Engineer: The target is an HTH cro/C1-type domain-containing protein from Flavihumibacter.

Target sequence: MTEEILLLIGERIRARRQEKNITLEQLANKAGVTKGLISQIENNRTVPSLPVLLSIVHCLDEDMRGFFEGLQAKMVDQKYFVIRKGETKEVSREPVKGFSYKRIFSKSVNCSAFDMELLEMKPGAARRQMVSTEAYEIKYLIQGRIEYQVDKEKFEMSEGDSLVFDGRHPHRIKNIGKSNALLLVIYLF

Starting minibinder: SIDEEVKKLLRQLAKGKINDEQFIDKLKKIGETNGKLPVEPYPESEEDRKELIRFLFIYLGVPQ

Structure prediction before any mutation:
């Protein structure tokens, strides 16, 4: 199953929603789903069922033909992907000061998905509020020194350390080093 | 589920048990029966039918 077409679907949903000046909440309400689900779909972190997808497309005042027009030559199944350093894309999500996310690769298969990203954190960058995701999360610290908190547990990671956890637990991250921290981040949905 | 019903139709199509037009007709019935698929507009031209069918094979992960 090719990942490229599923990536384009999420990007197209976002583009169409923004063109019509519809918020995530407004679209979610019209489609009968949560705001979080729309965000996950737009960011290619989940694959909606066919009825949910079509409901979203309908709520954007489109039909199947109009929505999928131009999703052409990207429907080729591939055995492998090489993502070159210069091909990563900035991730559109709520900004956090000192955080920069770039998507390396995202793939959706049936009801499962993964999203592979690079996270760069400036010195002292931190989330002030705890967050939760609907994903199992894998972090590999490429460079720097960070502090992670999962639930009530705080711990440090040094260069080369890995962390695996259920993202539904409240968590947050802080760069406690004097240089940029760089993490490989994988979300499994 | 509707996804599983559509997958079954796609497999029949891949095996040559039904053609593109029959597939679209049966897809319409699934939507009408379940009330959960937007039923309009369905593709009328041969090219539009082929594009929709190709998309569904990829989206639902059914081998052609």
């Amino acid at each position: 199953m090719t990942e490229e077409i599923l990536l384009l679907i999420g990007e197209r949903i976002r583009a169409r929603r923004q063109e019509k000046n519809i918020t995530l909440e407004q679209l979610a309400n019209k489609a009968g789903v949560t705001k979080g689900l729309i965000s996950q779909i737009e960011n290619n972190r989940t694959v909606p069922s066919l009825p949910v997808l079509l409901s979203i497309v309908h709520c954007l005042d489109e039909d199947m033909r109009g929505f999928f027009e131009g999703l052409q030559a990207k429907m080729v199944d591939q055995k492998y992907f090489v993502i070159r350093k210069g091909e990563t894309k900035e991730v559109s999500r709520e900004p956090v000061k000192g955080f920069s996310y770039k998507r390396i690769f995202s793939k959706s298969v049936n009801c499962s998905a993964f999203d592979m990203e690079l996270l760069e954190m400036k010195p002292g960058a931190a989330r002030r509020q705890m967050v939760s995701t609907e994903a199992y999360e894998i972090k590999y610290l490429i460079q720097g020194r960070i502090e992670y908190q999962v639930d009530k547990e705080k711990f440090e990671m040094s260069e080369g350390d890995s962390l695996v956890f259920d993202g539904r637990h409240p968590h947050r991250i802080k760069n406690i080093g004097k240089s940029n921290a760089l993490l490989l981040v994988i979300y499994l949905f | 589920s509707i996804d599983e019903e559509v997958k079954k139709l796609l497999r029949q199509l891949a095996k040559g048990k039904i053609n593109d037009e029959q597939f679209i007709d049966k897809l319409k019935k699934i939507g009408e029966t379940n009330g959960k698929l937007p039923v309009e507009p369905y593709p009328e031209s041969e090219e539009d039918r082929k594009e929709l069918i190709r998309f569904l094979f990829i989206y639902l992960g059914v081998p052609q």

Analyst: Every structure and every effect on binding here is computed, not measured.

Engineer: What happens with Tyr59 to Ile in the binder?

Analyst: It ranks far lower, so the starting design remains the template. Tyr59, in the binder's third helix, rests against the target's Ile9, Val47, Leu50 and Leu53 and hydrogen-bonds to the backbone of Pro48. The variant has no reliable pose, but isoleucine is shorter and lacks a hydroxyl, so it probably neither fills that site nor makes the bond.

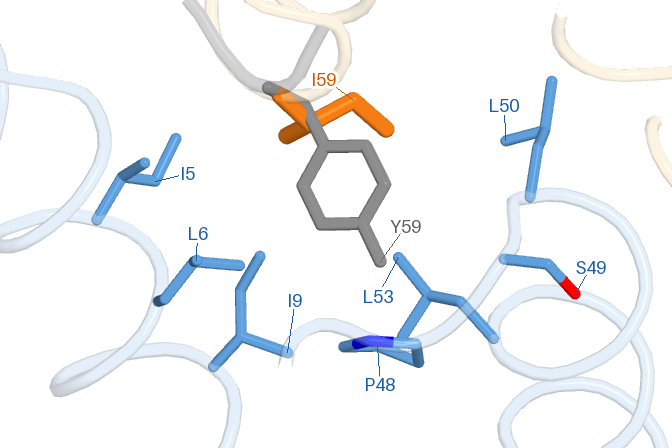
Tyr59 to Ile, with the old side chain in gray, the new one in orange and target residues, including Ile9, Pro48, Leu50 and Leu53, in blue. Each close-up shows one of several predicted models, with close polar atoms joined by dashes; some don't hold up in repeat predictions, and the text doesn't count them.

Engineer: And Lys7 to Gln?

Analyst: The ranking hardly moves, and the template stays. Neither side chain at this first-helix position makes a lasting contact with the target.

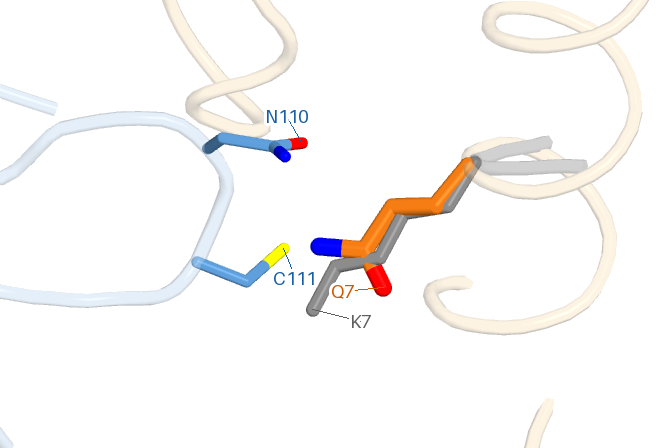
Lys7 to Gln, with the target's Asn110 and Cys111.

Engineer: What about reversing the charge, Lys7 to Glu?

Analyst: The calculation is again about neutral, so Lys7 stays. Glutamate finds no steady partner either, which suggests that charge here matters little.

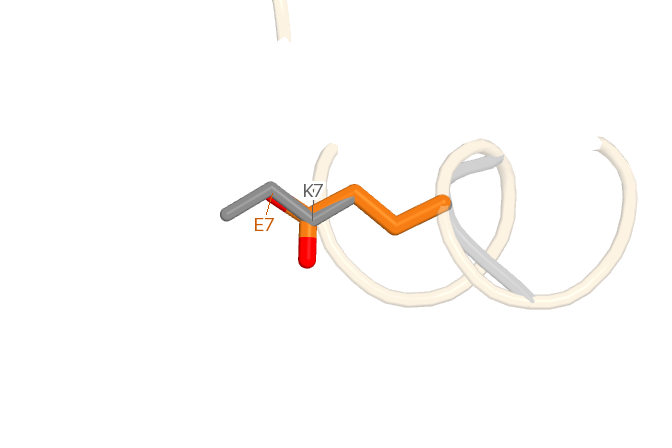
Lys7 to Glu, with the old binder laid onto the new pose and no target residue close enough to draw.

Engineer: How do Pro38 to Lys and Pro41 to Val fare together?

Analyst: The calculation disfavors them, and both are dropped. These prolines sit in the loop before the third helix, Pro38 against the target's Leu54 and Pro41 against Asp63. Losing both may loosen the loop, but with the pose uncertain, neither replacement can be singled out.

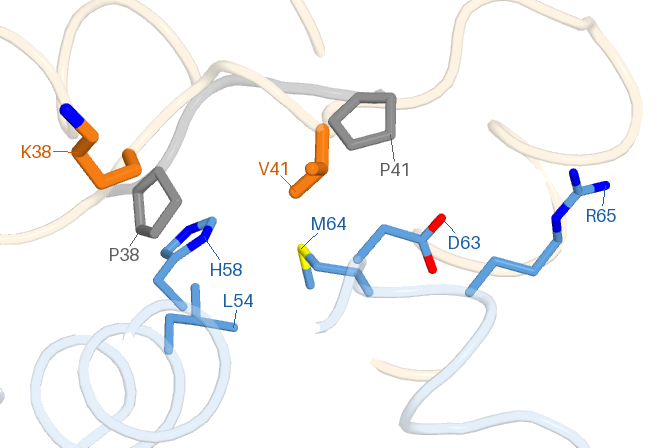
Pro38 to Lys and Pro41 to Val, with target residues including Leu54, His58 and Asp63.

Engineer: Suppose we combine Ile2 to Leu, Asp3 to Gln and Pro41 to His?

Analyst: That variant is less likely to bind, by the model, and is set aside. In the template's first helix, Ile2 touches the target's Pro51, while Asp3 lies against Ser49 and Leu50 and hydrogen-bonds to the Leu50 backbone. Glutamine may suit that bond poorly, though there is no dependable pose to check, and the other replacements could contribute.

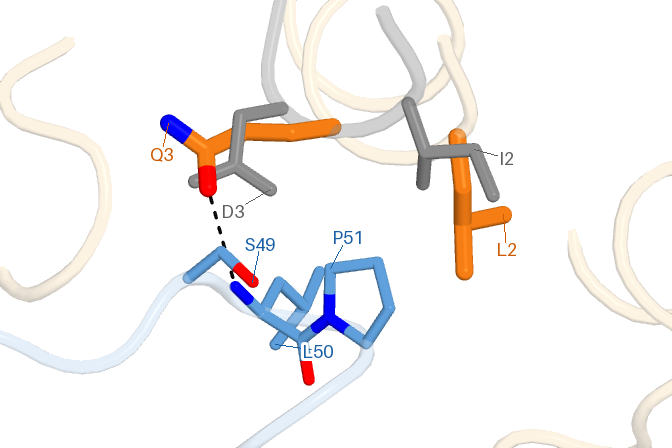
Ile2 to Leu and Asp3 to Gln, with the target's Ser49, Leu50 and Pro51.

Engineer: What does Pro43 to Leu do?

Analyst: It ranks higher and becomes the template. Pro43, in the loop, only grazes the target's Arg65, and leucine makes no steady contact at all. The gain appears next door, where the binder's Tyr42 now meets the target's Phe68. Removing proline's backbone constraint may let that neighbor settle against the target.

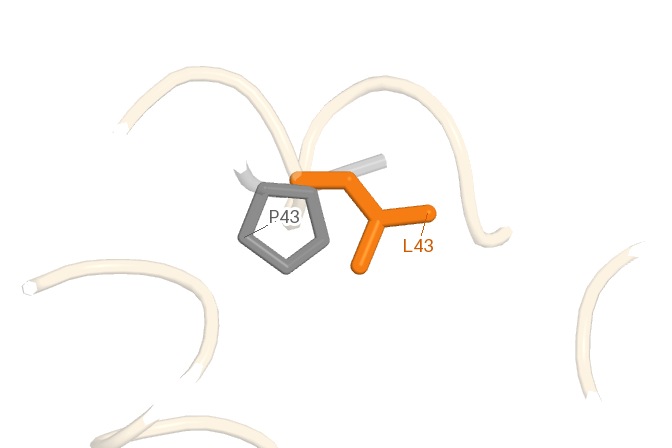
Pro43 to Leu, with the old binder laid onto the new pose and no target residue near enough to show.

Engineer: How about Leu37 to Ile with Pro41 to Phe?

Analyst: The pair is expected to hurt, so it is not kept. Leu37, also in the loop, covers the target's Leu50, Pro51 and Leu54, whereas isoleucine reaches only Pro51. Phe41 leans on the target's His58, which proline merely brushed, but the binder's Tyr42 loses Phe68. The lost hydrophobic contacts seem to outweigh the new one.

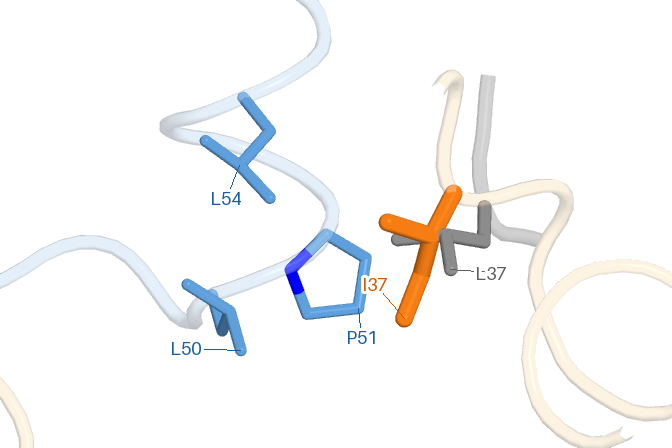
Leu37 to Ile, with the target's Leu50, Pro51 and Leu54.

Engineer: And Pro38 to Ile with Tyr42 to Leu?

Analyst: This variant is strongly favored by the calculation and is the new template. Pro38 touched the target's Leu54, while Ile38 lies against Ser55, His58 and Met64. Leu42 keeps tyrosine's contacts with the target's Met64 and Phe68 and trades Leu54 for Arg65. Two aliphatic side chains flanking Met64 plausibly fit this surface more closely, although their separate shares are unknown.

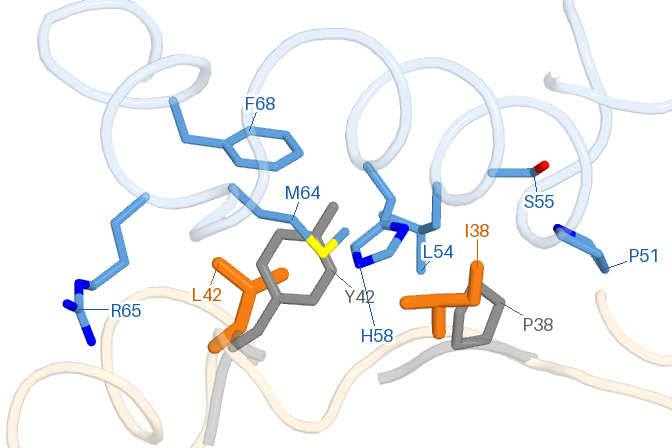
Pro38 to Ile and Tyr42 to Leu, with target residues including Ser55, His58, Met64 and Phe68.

Engineer: What comes of Asp3 to Ala, Ile38 to Val and Leu60 to Asp?

Analyst: They rank far lower, leaving the template unchanged. No trustworthy pose emerges, so the reasons are inferred. Alanine lacks Asp3's hydrogen-bonding side chain, and valine offers less surface to the target's His58 and Met64. Asp60 puts a charge in the third helix, where leucine skimmed the target's hydrophobic Leu50.

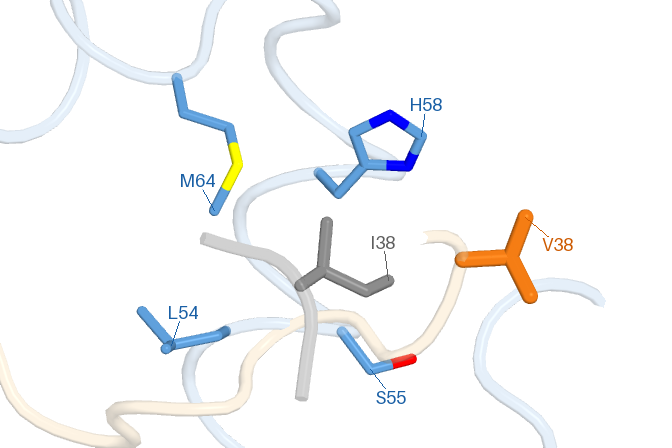
Ile38 to Val, with the variant laid onto the earlier design's pose beside the target's Leu54, Ser55, His58 and Met64.

Engineer: What if Ile38 to Val comes with Leu56 to Phe and Tyr59 to Asp?

Analyst: By the model, binding is much less likely, and none is carried forward. The template's Leu56 and Tyr59 both press on the target's Leu50 from the third helix. Burying aspartate in tyrosine's hydrophobic site should be costly, and phenylalanine may crowd Leu50. The pose is too uncertain to divide the blame.

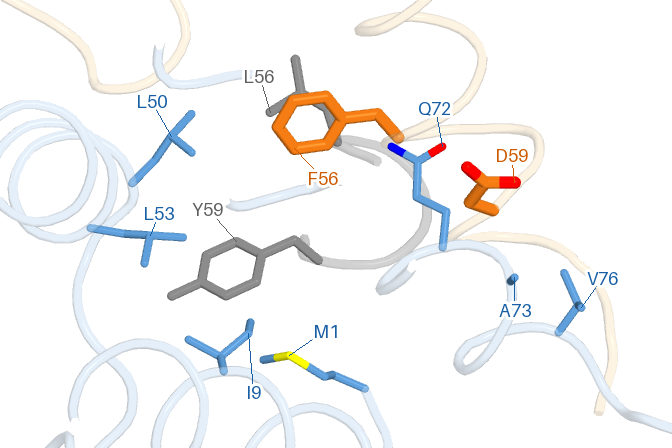
Leu56 to Phe and Tyr59 to Asp, with the variant laid onto the earlier design's pose near target residues including Ile9, Leu50 and Leu53.

Engineer: Where does Ile38 to Thr with Glu51 to His land?

Analyst: Far below the template, which stays. The smaller, polar Thr38 gives up isoleucine's contacts and just grazes the target's Leu54. In the third helix, Glu51 had contact and a backbone hydrogen bond with the target's Gln72, whereas His51 only brushes Arg65, Phe68 and Glu69. The binder's Pro41 also loses Met64, Phe55 loses Met75, and Glu44 loses its salt bridge to Arg65, suggesting a widespread loosening.

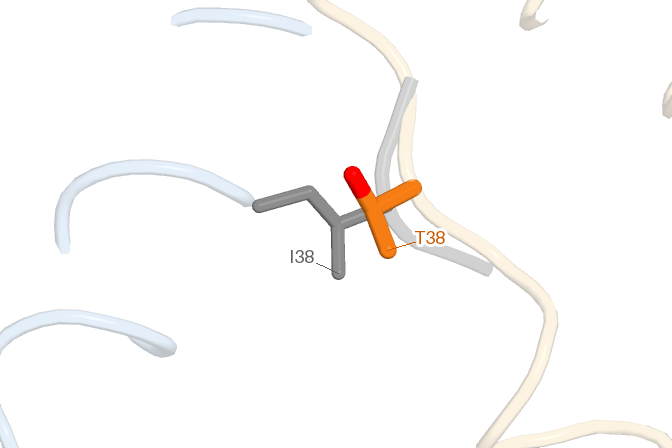
Ile38 to Thr, with the old binder laid onto the new pose and no target residue within drawing range.

Engineer: And Asp3 to Glu with Leu60 to Val?

Analyst: The pair is expected to hurt badly and is dropped. Glutamate keeps the charge, but its extra length may spoil Asp3's hydrogen bond to the target's Leu50 backbone. Leu60 only skims Leu50, though valine could weaken the binder's third helix. Without a reliable pose, either replacement could be responsible.

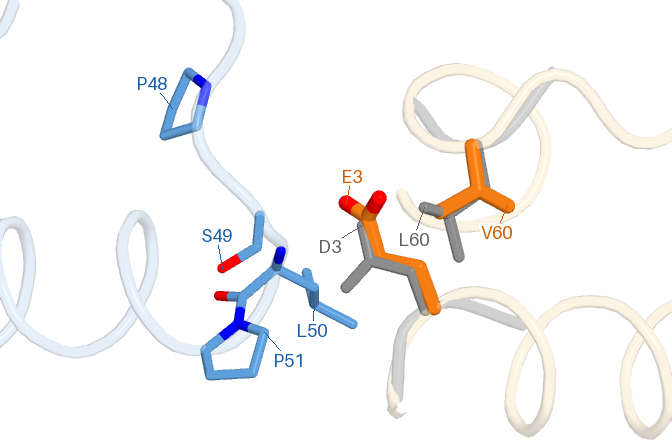
Asp3 to Glu and Leu60 to Val, with the variant laid onto the earlier design's pose beside the target's Pro48, Ser49, Leu50 and Pro51.

Engineer: How do Ile38 to Arg, Leu56 to Met and Ile58 to Thr compare?

Analyst: They rank lower and are discarded. Arg38 hydrogen-bonds to the target's His58 but leaves Ser55 and Met64. Met56 still meets the target's Leu50, and Thr58, in the third helix, keeps Ile5 and Met75 while adding Thr2. The binder's Tyr59 exchanges Met1 for Val47. The new polar contacts may not repay the loss of two hydrophobic isoleucines.

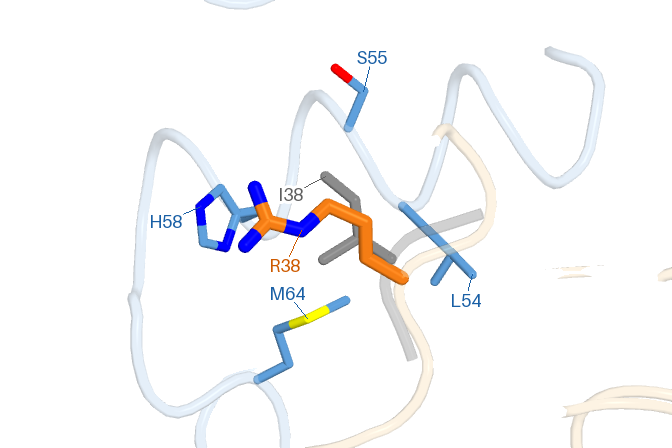
Ile38 to Arg, with the target's Leu54, Ser55, His58 and Met64.

Engineer: What about Leu37 to Phe, Glu44 to Trp and Leu56 to Phe?

Analyst: The calculation strongly disfavors the set, so the template holds. Phe37 keeps the target's Pro51 and Leu54 but loses Leu50, which Phe56 still touches. In the loop, Trp44 lies against the target's Met64 and Arg65 but cannot form glutamate's salt bridge. The binder's Leu43 gains a backbone hydrogen bond to Arg65 and Leu52 reaches Phe68, yet Asp3 loses its packing against Leu50, and Ile38 loses Ser55 and Met64. The added bulk probably shifts the binder.

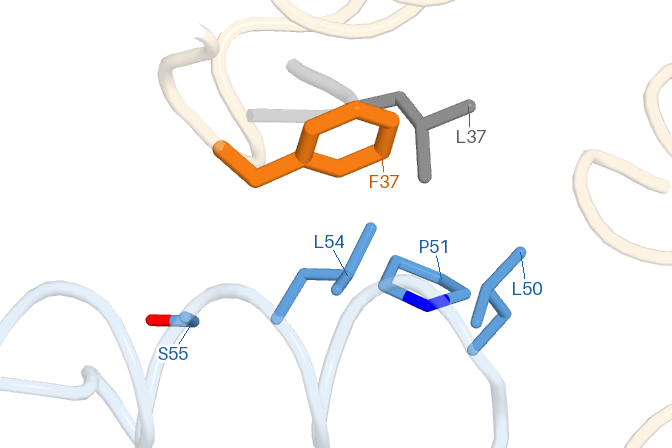
Leu37 to Phe, with the target's Leu50, Pro51, Leu54 and Ser55.

Engineer: And Gly31 to Ala, Glu51 to Met and Leu52 to Phe?

Analyst: Together they are expected to help, and they form the new template. Met51 leaves the target's Gln72 for Arg65, Phe68 and Glu69, where a flexible nonpolar chain could suit the aromatic ring. Beside it, Phe52 reaches the target's Leu54, whereas leucine had no steady contact. Position 31, in the second helix, stays off the interface, though alanine may steady that helix. The binder's Leu37 loses Leu54, Ile38 loses Ser55, and Tyr59 swaps Met1 for Val47. No single replacement can take the credit.

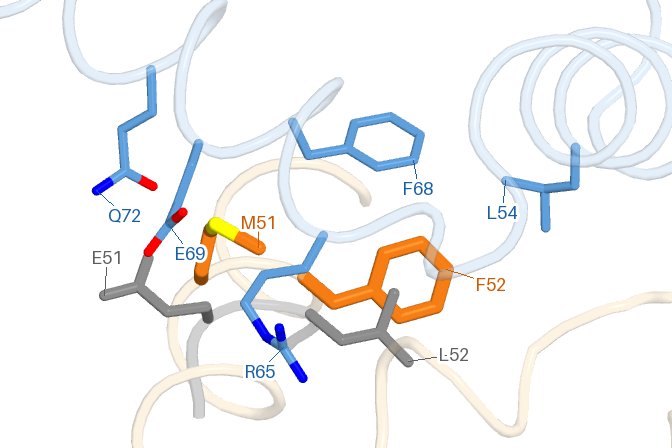
Glu51 to Met and Leu52 to Phe, with target residues including Leu54, Arg65, Phe68 and Glu69.

Engineer: What does Phe52 to Arg do?

Analyst: It ranks far lower, and Phe52 stays. The model cannot place this variant with confidence. A charged side chain is probably a poor substitute for the ring covering the target's Leu54.

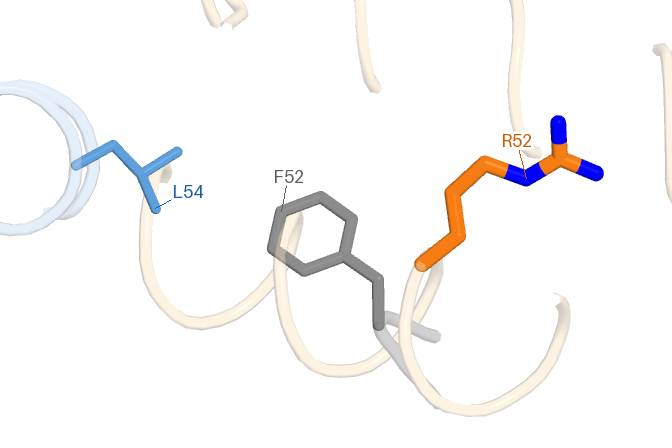
Phe52 to Arg, with the variant laid onto the earlier design's pose beside the target's Leu54.

Engineer: Which design is best overall?

Analyst: The current template, which ranks far above the start and has a confidently predicted interface. It carries Gly31 to Ala, Pro38 to Ile, Tyr42 to Leu, Pro43 to Leu, Glu51 to Met and Leu52 to Phe.

Final sequence: SIDEEVKKLLRQLAKGKINDEQFIDKLKKIAETNGKLIVEPLLESEEDRKMFIRFLFIYLGVPQ

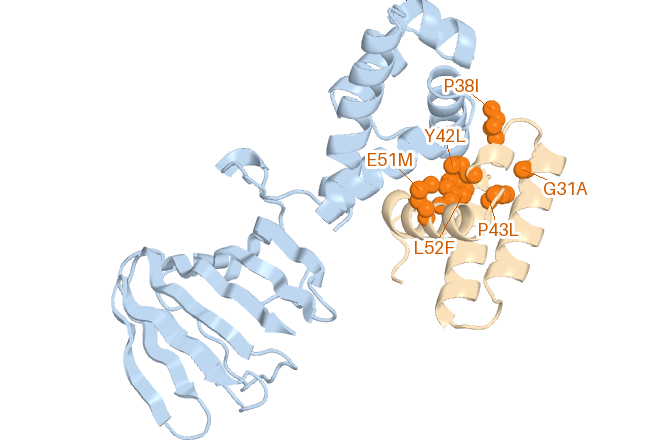
The whole final complex, with the target in pale blue, the binder in pale orange and the changed side chains as orange spheres.

Engineer: So what does this target want from a binder?

Analyst: The predictions favor well-fitted hydrophobic cover with a few polar anchors. The binder's aromatic Tyr59 and Phe55 occupy the surface around the target's Ile9 and Leu53, with Tyr59 also bonding to the Pro48 backbone. Its Ile2, Val6, Leu37 and Leu56 cover the target's Leu50 and Pro51, and Phe52 covers Leu54. Nonpolar Ile38, Pro41, Leu42 and Met51 spread across the target's His58, Met64 and Phe68. The binder's Asp3 bonds to the Leu50 backbone, while Glu44 and Asp48 pair with the target's Arg65.

Binder position 7 tolerates changes of charge, and leucine is preferred to proline at 43. The clearest things to avoid are isoleucine at 59 and arginine at 52. Replacing Asp3, Leu37, Pro41 or Leu56, or making position 38 smaller or polar, is also disfavored, though that evidence comes only from combined replacements.